Target, a HIRAN domain-containing protein from Bacilli: MEKHKSLWLVWQNVDTRLFYHVATLSFFDSQYTFQYTHQSEGPQKLKDALKNGYLPHPMFPDLEKEYKSKDLFGAFKRRLPSEIRADFPMILNDLHLTKDYSEMDLLERTRGKLGSDQYSFEKPLKVVNGLLKTSFYINGMAYQNLPENWPDILKTNKKIKLQLEPDNPVDENAVAIYTDFGIKLGYVPRFYASGIAALLNNQMIPDLKINFVNEVGSSSWWVNIEFECELPPLNKDELTGLDPIFEQVI

Starting design, a 70-residue minibinder: MVRFSEEELDRIAEEYPELRHYVYFIRYLRRKLDEAGEEDDEEWLDILRNLLNKLQERLQRAVEEARRRR

Backbone model:
């Protein structure tokens, strides 16, 4: 059975810093589908984004249509590194991908970021049977005073801790990442930081571990963290009270 | 409010191909609003009306900017 893979197209309002899940890109049965989110899916979807200054993607003008294609939509393919780059094999290696990569894998690992807009592709923030499971790269590692042997340290010692930084002048929801013996590695990415800060403030204990370490290449891709958190039984209002972008699936 | 006639939208799409997506979006929204009935969600329709106004303002600025470059 071919696995269904989905990514959220997320837009960030630059003024409020809030994230909106405006659309979903899916791949199943050799077909891509793209669809804007519906108001019935909860808060911080397309409807809320439009109320807060979002303008829809120029290539997808029909807000109610399910777009379908055998190939990745050109609007998203252009967000990927070109396969003809001399350094493309190194990019795959940096992203922990093999020659058999899919373009959905590449979008997931690169997040499809462009410097010119506020879009990213993110893993769905879904709570399924009380479990929130995701992964992300540590942000800001290049700006830390890391020991020269940090890659070996992280390959042998995969336990990490999170620390709230409510006094952080850039982001009151900042969550710093440390080794369990006190080396600061960087930060949880902003998309995940608000929700994770809320979990920590409610004394939930996440399970975190280093997924992989890349010793070379872009600092944005050096260390990938696997994150899991079991939540107590929460109704929909309680879950959205933690972070409106969380989605419950039962 | 900024409004473009259908003739003006045709001219913009022909003269400035890089702005065609605004023209298509504006026409899509006009059609949706024209097709709306009492059974439709009024909050959603208000969002679409506001979006139409924002897109028309954005198109006006984009046309003015494109003319200055030439």
């Amino acid at each position: 059975m071919e696995k269904h893979k989905s990514l959220w197209l997320v837009w960030q309002n630059v003024d409020t810093r809030l994230f909106y899940h405006v659309a979903t890109l899916s791949f199943f049965d050799s077909q891509y589908t793209f669809q804007y989110t519906h108001q019935s899916e909860g808060p911080q979807k397309l409807k809320d984004a439009l109320k807060n200054g979002y303008l829809p993607h120029p290539m997808f003008p029909d807000l109610e249509k399910e777009y379908k294609s055998k190939d990745l939509f050109g609007a998203f393919k252009r967000r990927l590194p070109s396969e003809i780059r001399a350094d493309f094999p190194m990019i795959l290696n940096d992203l922990h991908l093999t020659k058999d990569y899919s373009e959905m894998d590449l979008l997931e690992r690169t997040r499809g970021k462009l410097g010119s807009d506020q879009y990213s592709f993110e893993k769905p923030l879904k709570v399924v049977n009380g479990l929130l499971k995701t992964s992300f790269y540590i942000n800001g590692m290049a700006y830390q005073n890391l020991p020269e042997n940090w890659p070996d340290i992280l390959k042998t010692n995969k336990k990490i801790k999170l620390q709230l930084e409510p006094d952080n002048p850039v982001d009151e929801n900042a969550v710093a990442i440390y080794t369990d013996f006190g080396i600061k590695l960087g930060y949880v990415p902003r998309f995940y930081a608000s929700g994770i800060a809320a979990l920590l403030n409610n004394q939930m204990i996440p399970d975190l571990k280093i997924n992989f370490v890349n010793e070379v290449g872009s600092s944005s891709w050096w260390v990938n963290i696997e994150f899991e958190c079991e939540l107590p039984p929460l109704n929909k209002d309680e879950l959205t009270g933690l972070d409106p972008i969380f989605e419950q699936v039962i | 409010m900024v409004r473009f006639s259908e003739e003006e939208l045709d001219r913009i799409a022909e003269e400035y191909p890089e702005l065609r997506h605004y023209v298509y979006f504006i026409r899509y929204l006009r059609r949706k609003l024209d097709e709306a009935g009492e059974e439709d969600d009024e909050e959603w329709l208000d969002i679409l009306r506001n979006l139409l106004n924002k897109l028309q303002e954005r198109l006006q600025r984009a046309v003015e900017e494109a003319r200055r470059r030439r």

The site combines a helical stretch of the target, carrying L46, K47, L50 and K51, with loop residues that include L55, P56, P58, P61, D62, L63 and E64. Leucines and prolines offer a nonpolar surface, accompanied by charges of both signs. The binder's helix 2 lies along the loop, while its helix 3 meets the target helix and nearby loop residues. All structures and effects on binding described here are computed rather than measured.

## Candidate 1: I47->S

I47->S is expected to reduce affinity sharply. In binder helix 3, I47 rests against target K47, L50 and K51, but with serine no reliable bound arrangement emerges. A small hydroxyl side chain is probably a poor cover for the leucine and the lysines' hydrocarbon stems.

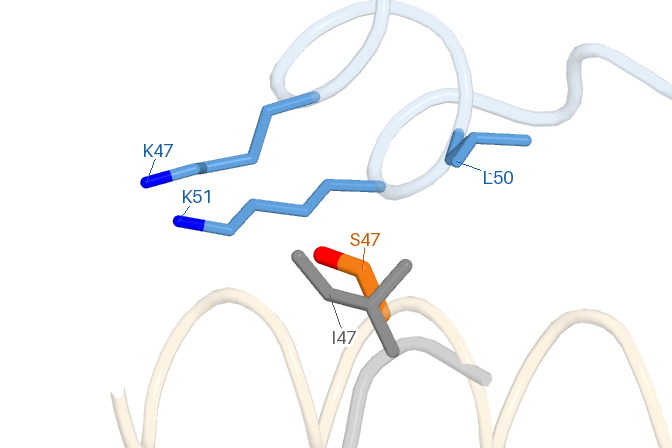
I47->S beside target K47, L50 and K51, with the old side chain gray, the new one orange and target residues blue. Throughout, dashed lines are the polar contacts of just the one model drawn; the discussion ignores those that don't recur across predictions.

## Candidate 2: L51->K

With L51->K, computed binding goes down steeply. Binder L51, a turn further along helix 3, sits against target L50 and P56. The lysine variant cannot be placed with confidence, plausibly because burying a charge on this nonpolar patch is costly.

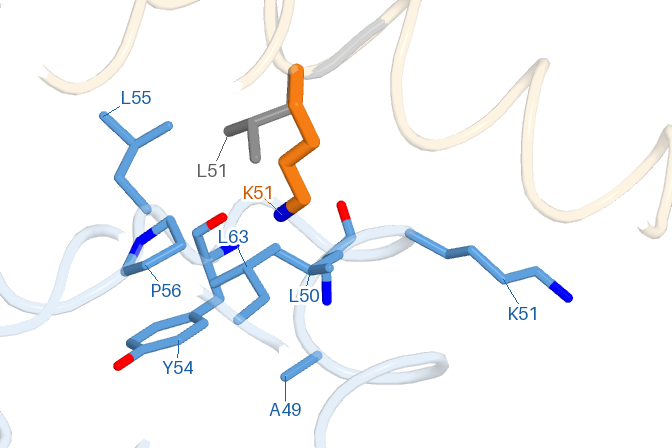
L51->K laid onto the earlier design's pose, with target residues including L50 and P56.

## Candidate 3: K32->R

K32->R is expected to enhance affinity greatly. In binder helix 2, K32 forms a salt bridge with target E64. Arginine keeps the bridge and also packs against the glutamate, suggesting that its broad guanidinium group fits more closely. This candidate becomes the current lead.

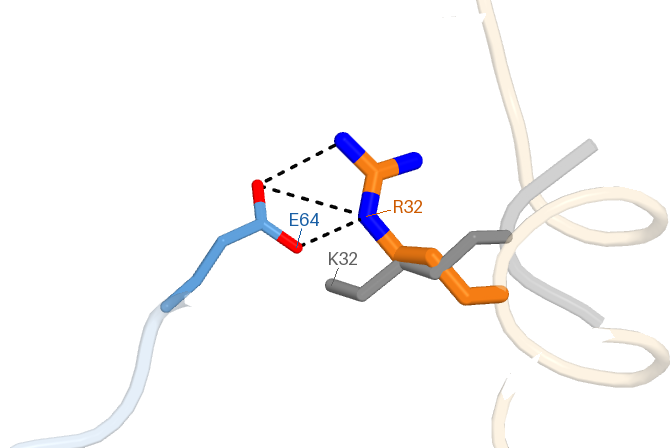
K32->R beside target E64.

## Candidate 4: I47->A

Computed binding goes down with I47->A. Where isoleucine covers target K47, L50 and K51, alanine only grazes L50. Together with the serine result, this suggests that the position needs nonpolar bulk.

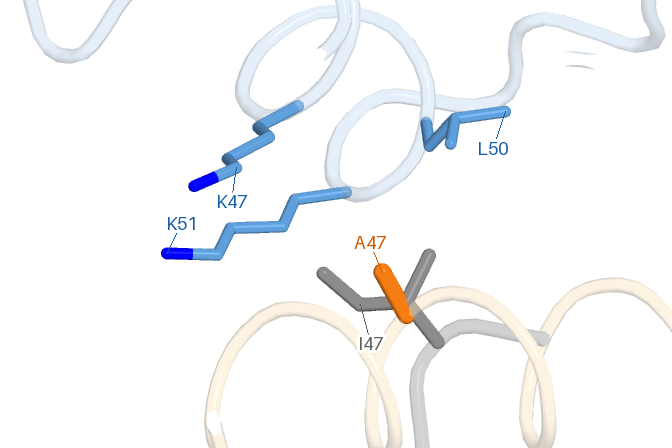
I47->A with target K47, L50 and K51.

## Candidate 5: L48->H

L48->H leaves predicted affinity about the same and is not kept. Either side chain at this helix 3 position merely brushes target L63, which may explain the tolerance. Binder L51 loses its packing against target L50, without evident cost here.

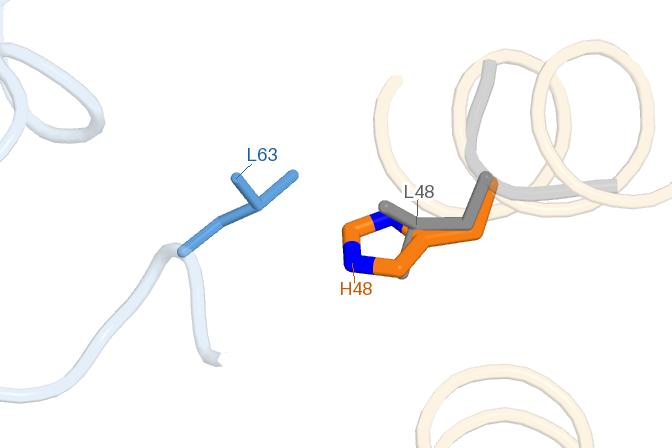
L48->H near target L63.

## Candidate 6: W44->F

W44->F is expected to reduce affinity. In the current lead, W44 of helix 3 lies against target L50 and L63. Phenylalanine makes only a glancing contact with target E64, and binder L51 loses its packing on target L50. The smaller ring apparently cannot span the surface that tryptophan covers.

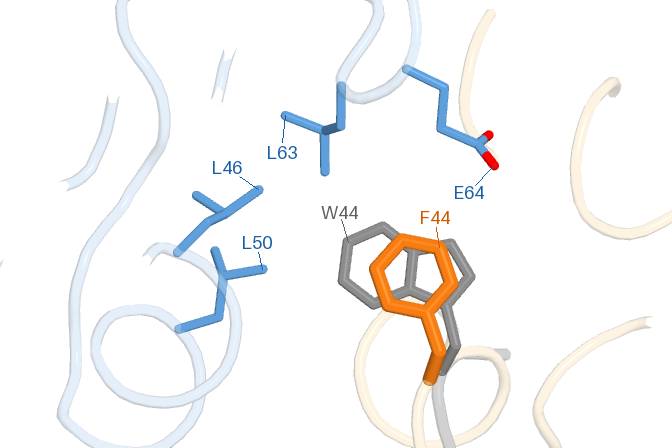
W44->F with target L46, L50, L63 and E64.

## Candidate 7: W44->R

W44->R sends computed binding far down. Tryptophan's packing against target L50 and L63 gives way to a complex that cannot be modelled reliably. Arginine is large, but its charge and flexibility probably suit these leucines poorly.

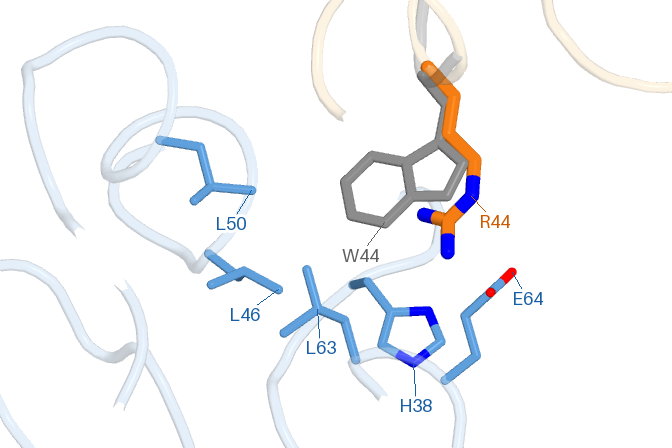
W44->R laid onto the earlier design's pose, with target H38, L46, L50, L63 and E64.

## Candidate 8: R32->N

R32->N is expected to reduce affinity greatly. Binder R32 both packs against target E64 and pairs with its charge, whereas asparagine scarcely reaches it. Lost length and lost charge probably both contribute.

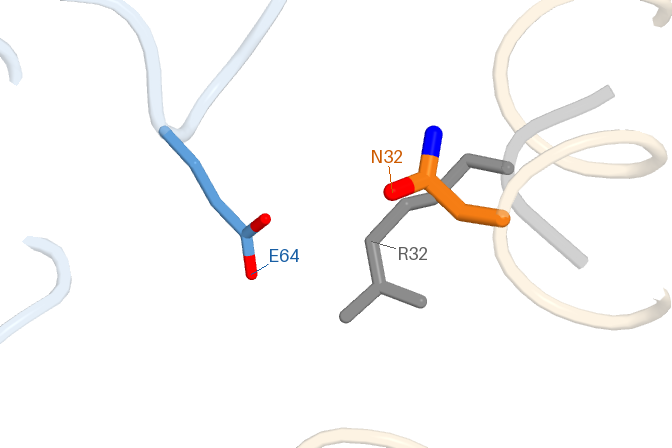
R32->N beside target E64.

## Candidate 9: F25->A

With F25->A, computed binding goes up. In binder helix 2, F25 lies across target P56, P58 and P61, while alanine just skims P61. The lost contacts do not explain the gain, though removing the ring may let neighboring residues settle better. A25 joins R32 in the current lead.

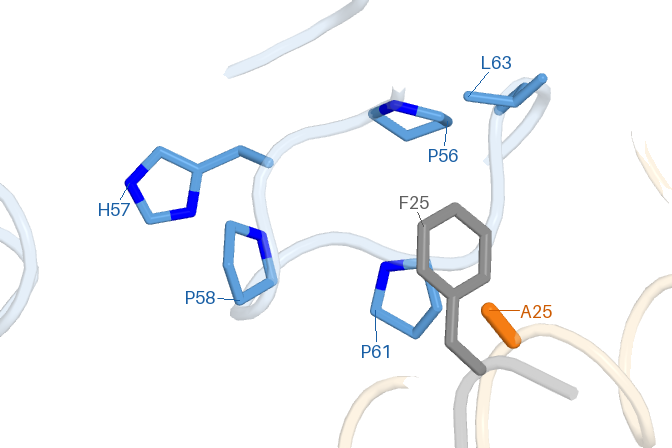
F25->A with target residues including P56, P58 and P61.

## Candidate 10: L51->A

Computed binding goes down sharply with L51->A. Alanine keeps the contact with target P56 but loses target L50. Elsewhere, binder Y28 loses hydrogen bonds to target E64 and the L63 backbone, and binder R32 stops packing against E64. New contacts from binder H21 to target M59 and binder Y22 to target P58 do not compensate. The leucine may help seat the whole interface.

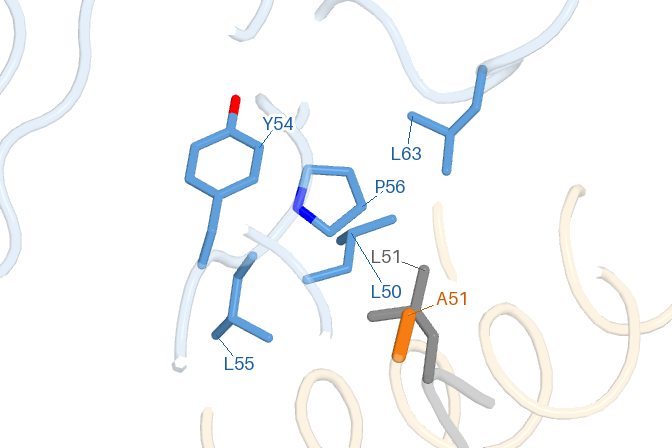
L51->A with target residues including L50, P56 and L63.

## Candidate 11: L55->M

L55->M has little effect on predicted affinity and is not carried forward. At this helix 3 position, leucine and methionine alike make only marginal contact with the target's own L55, suggesting a peripheral role. Binder Y28 gains packing against target L63, with no clear benefit.

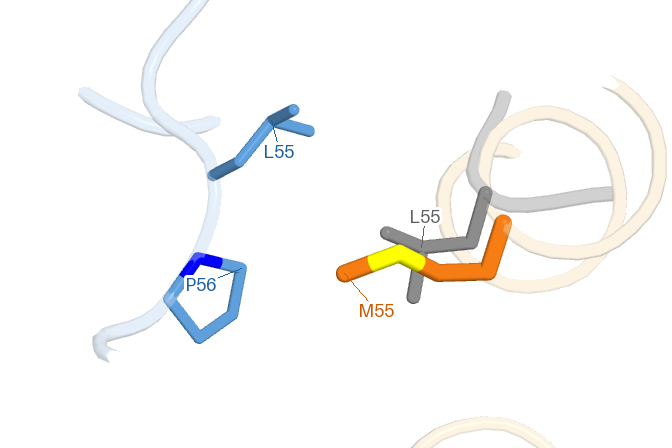
Binder L55->M near target L55 and P56.

## Candidate 12: W44->H

W44->H is expected to reduce affinity severely. In the current lead, W44 nestles among target H38, L46, K47, L50, L63 and E64, and hydrogen-bonds to E64. Histidine yields no dependable binding geometry. Its ring is probably too small and too polar, consistent with the milder loss for nonpolar phenylalanine in an earlier lead.

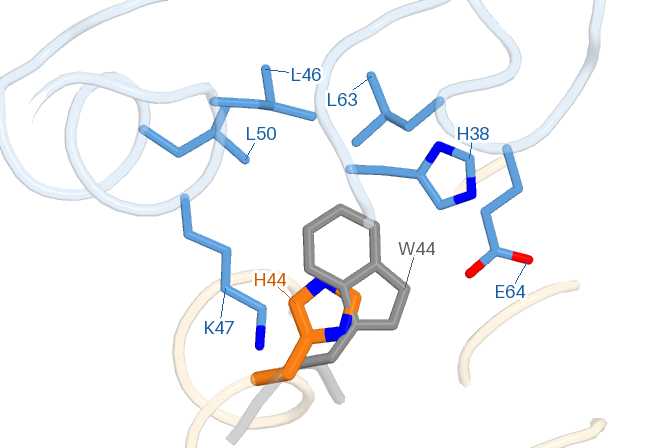
W44->H with target H38, L46, K47, L50, L63 and E64.

## Candidate 13: K54->Y

K54->Y brings computed binding down. In binder helix 3, K54 lightly touches target G53 and L55. Tyrosine packs against that leucine, but binder R58 ceases to, so the ring may simply displace a more useful contact.

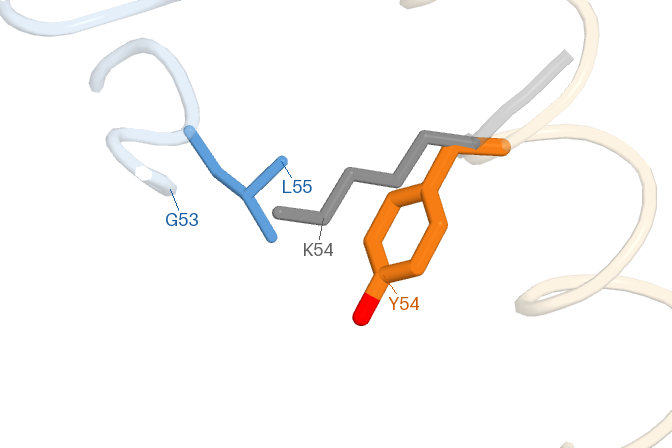
K54->Y beside target G53 and L55.

## Candidate 14: E43->D

Computed binding is essentially unchanged by E43->D, and the current lead keeps glutamate. From binder helix 3, E43 forms a salt bridge with target K51, whereas the shorter aspartate holds no consistent contact. This bridge seems to contribute little.

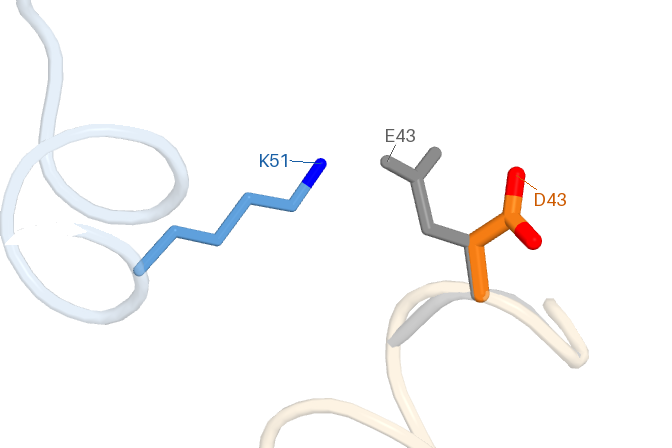
E43->D near target K51.

## Candidate 15: Y28->L

Y28->L is expected to enhance affinity. In binder helix 2, Y28 packs against target P61 and D62 and hydrogen-bonds to D62, E64 and the L63 backbone. Leucine keeps only the packing, while binder Y24 gains contact with target P61. The hydrogen bonds may have been worth little, since polar groups must give up water to form them. L28 enters the current lead.

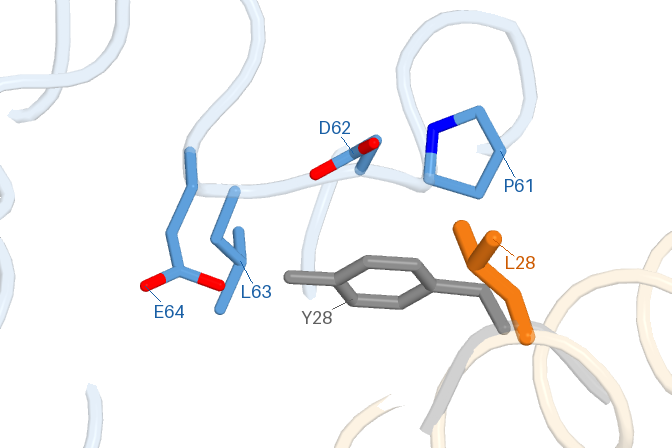
Y28->L with target P61, D62, L63 and E64.

## Candidate 16: R32->H

With R32->H, computed binding goes down. Arginine's salt bridge and packing with target E64 dwindle to a faint contact. Histidine, like asparagine, is shorter and largely uncharged, which probably accounts for the loss.

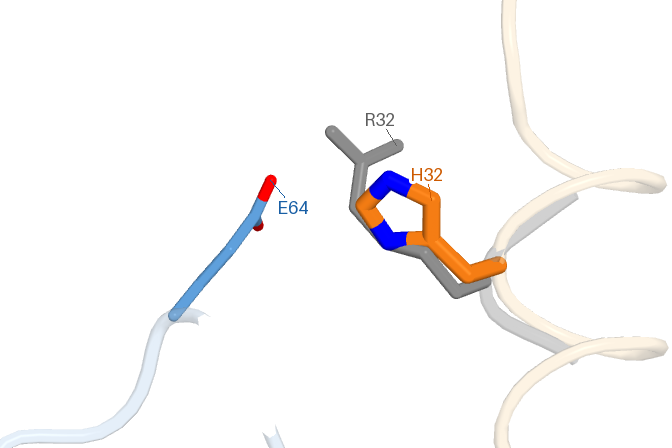
R32->H beside target E64.

## The final design

The best design is candidate 15, carrying F25->A + Y28->L + K32->R, and its predicted binding is far better than that of the starting design.

Final sequence: MVRFSEEELDRIAEEYPELRHYVYAIRLLRRRLDEAGEEDDEEWLDILRNLLNKLQERLQRAVEEARRRR

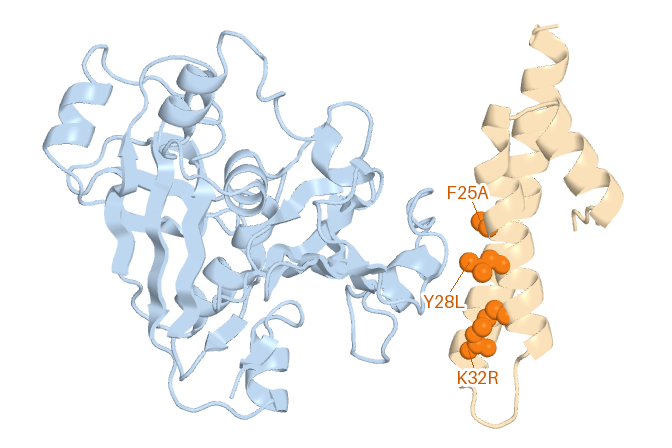
The final complex, with the target pale blue, the binder pale orange and the side chains changed by F25->A + Y28->L + K32->R as orange spheres.

## What the target wants

The predictions favor a nonpolar core on binder helix 3, gathered around target L50: a large indole at position 44, a bulky aliphatic side chain such as isoleucine at 47, and leucine at 51. Every smaller, polar or charged replacement tried at these positions lowers computed binding.

On helix 2, they favor a long, positive arginine at 32 to meet target E64, and disfavor shorter, neutral residues there. Facing the target's proline-rich loop, alanine at 25 and leucine at 28 are preferred to the original aromatics. Binder positions 43, 48 and 55 tolerate the substitutions tried, whereas at 54 the predictions favor keeping lysine and avoiding tyrosine.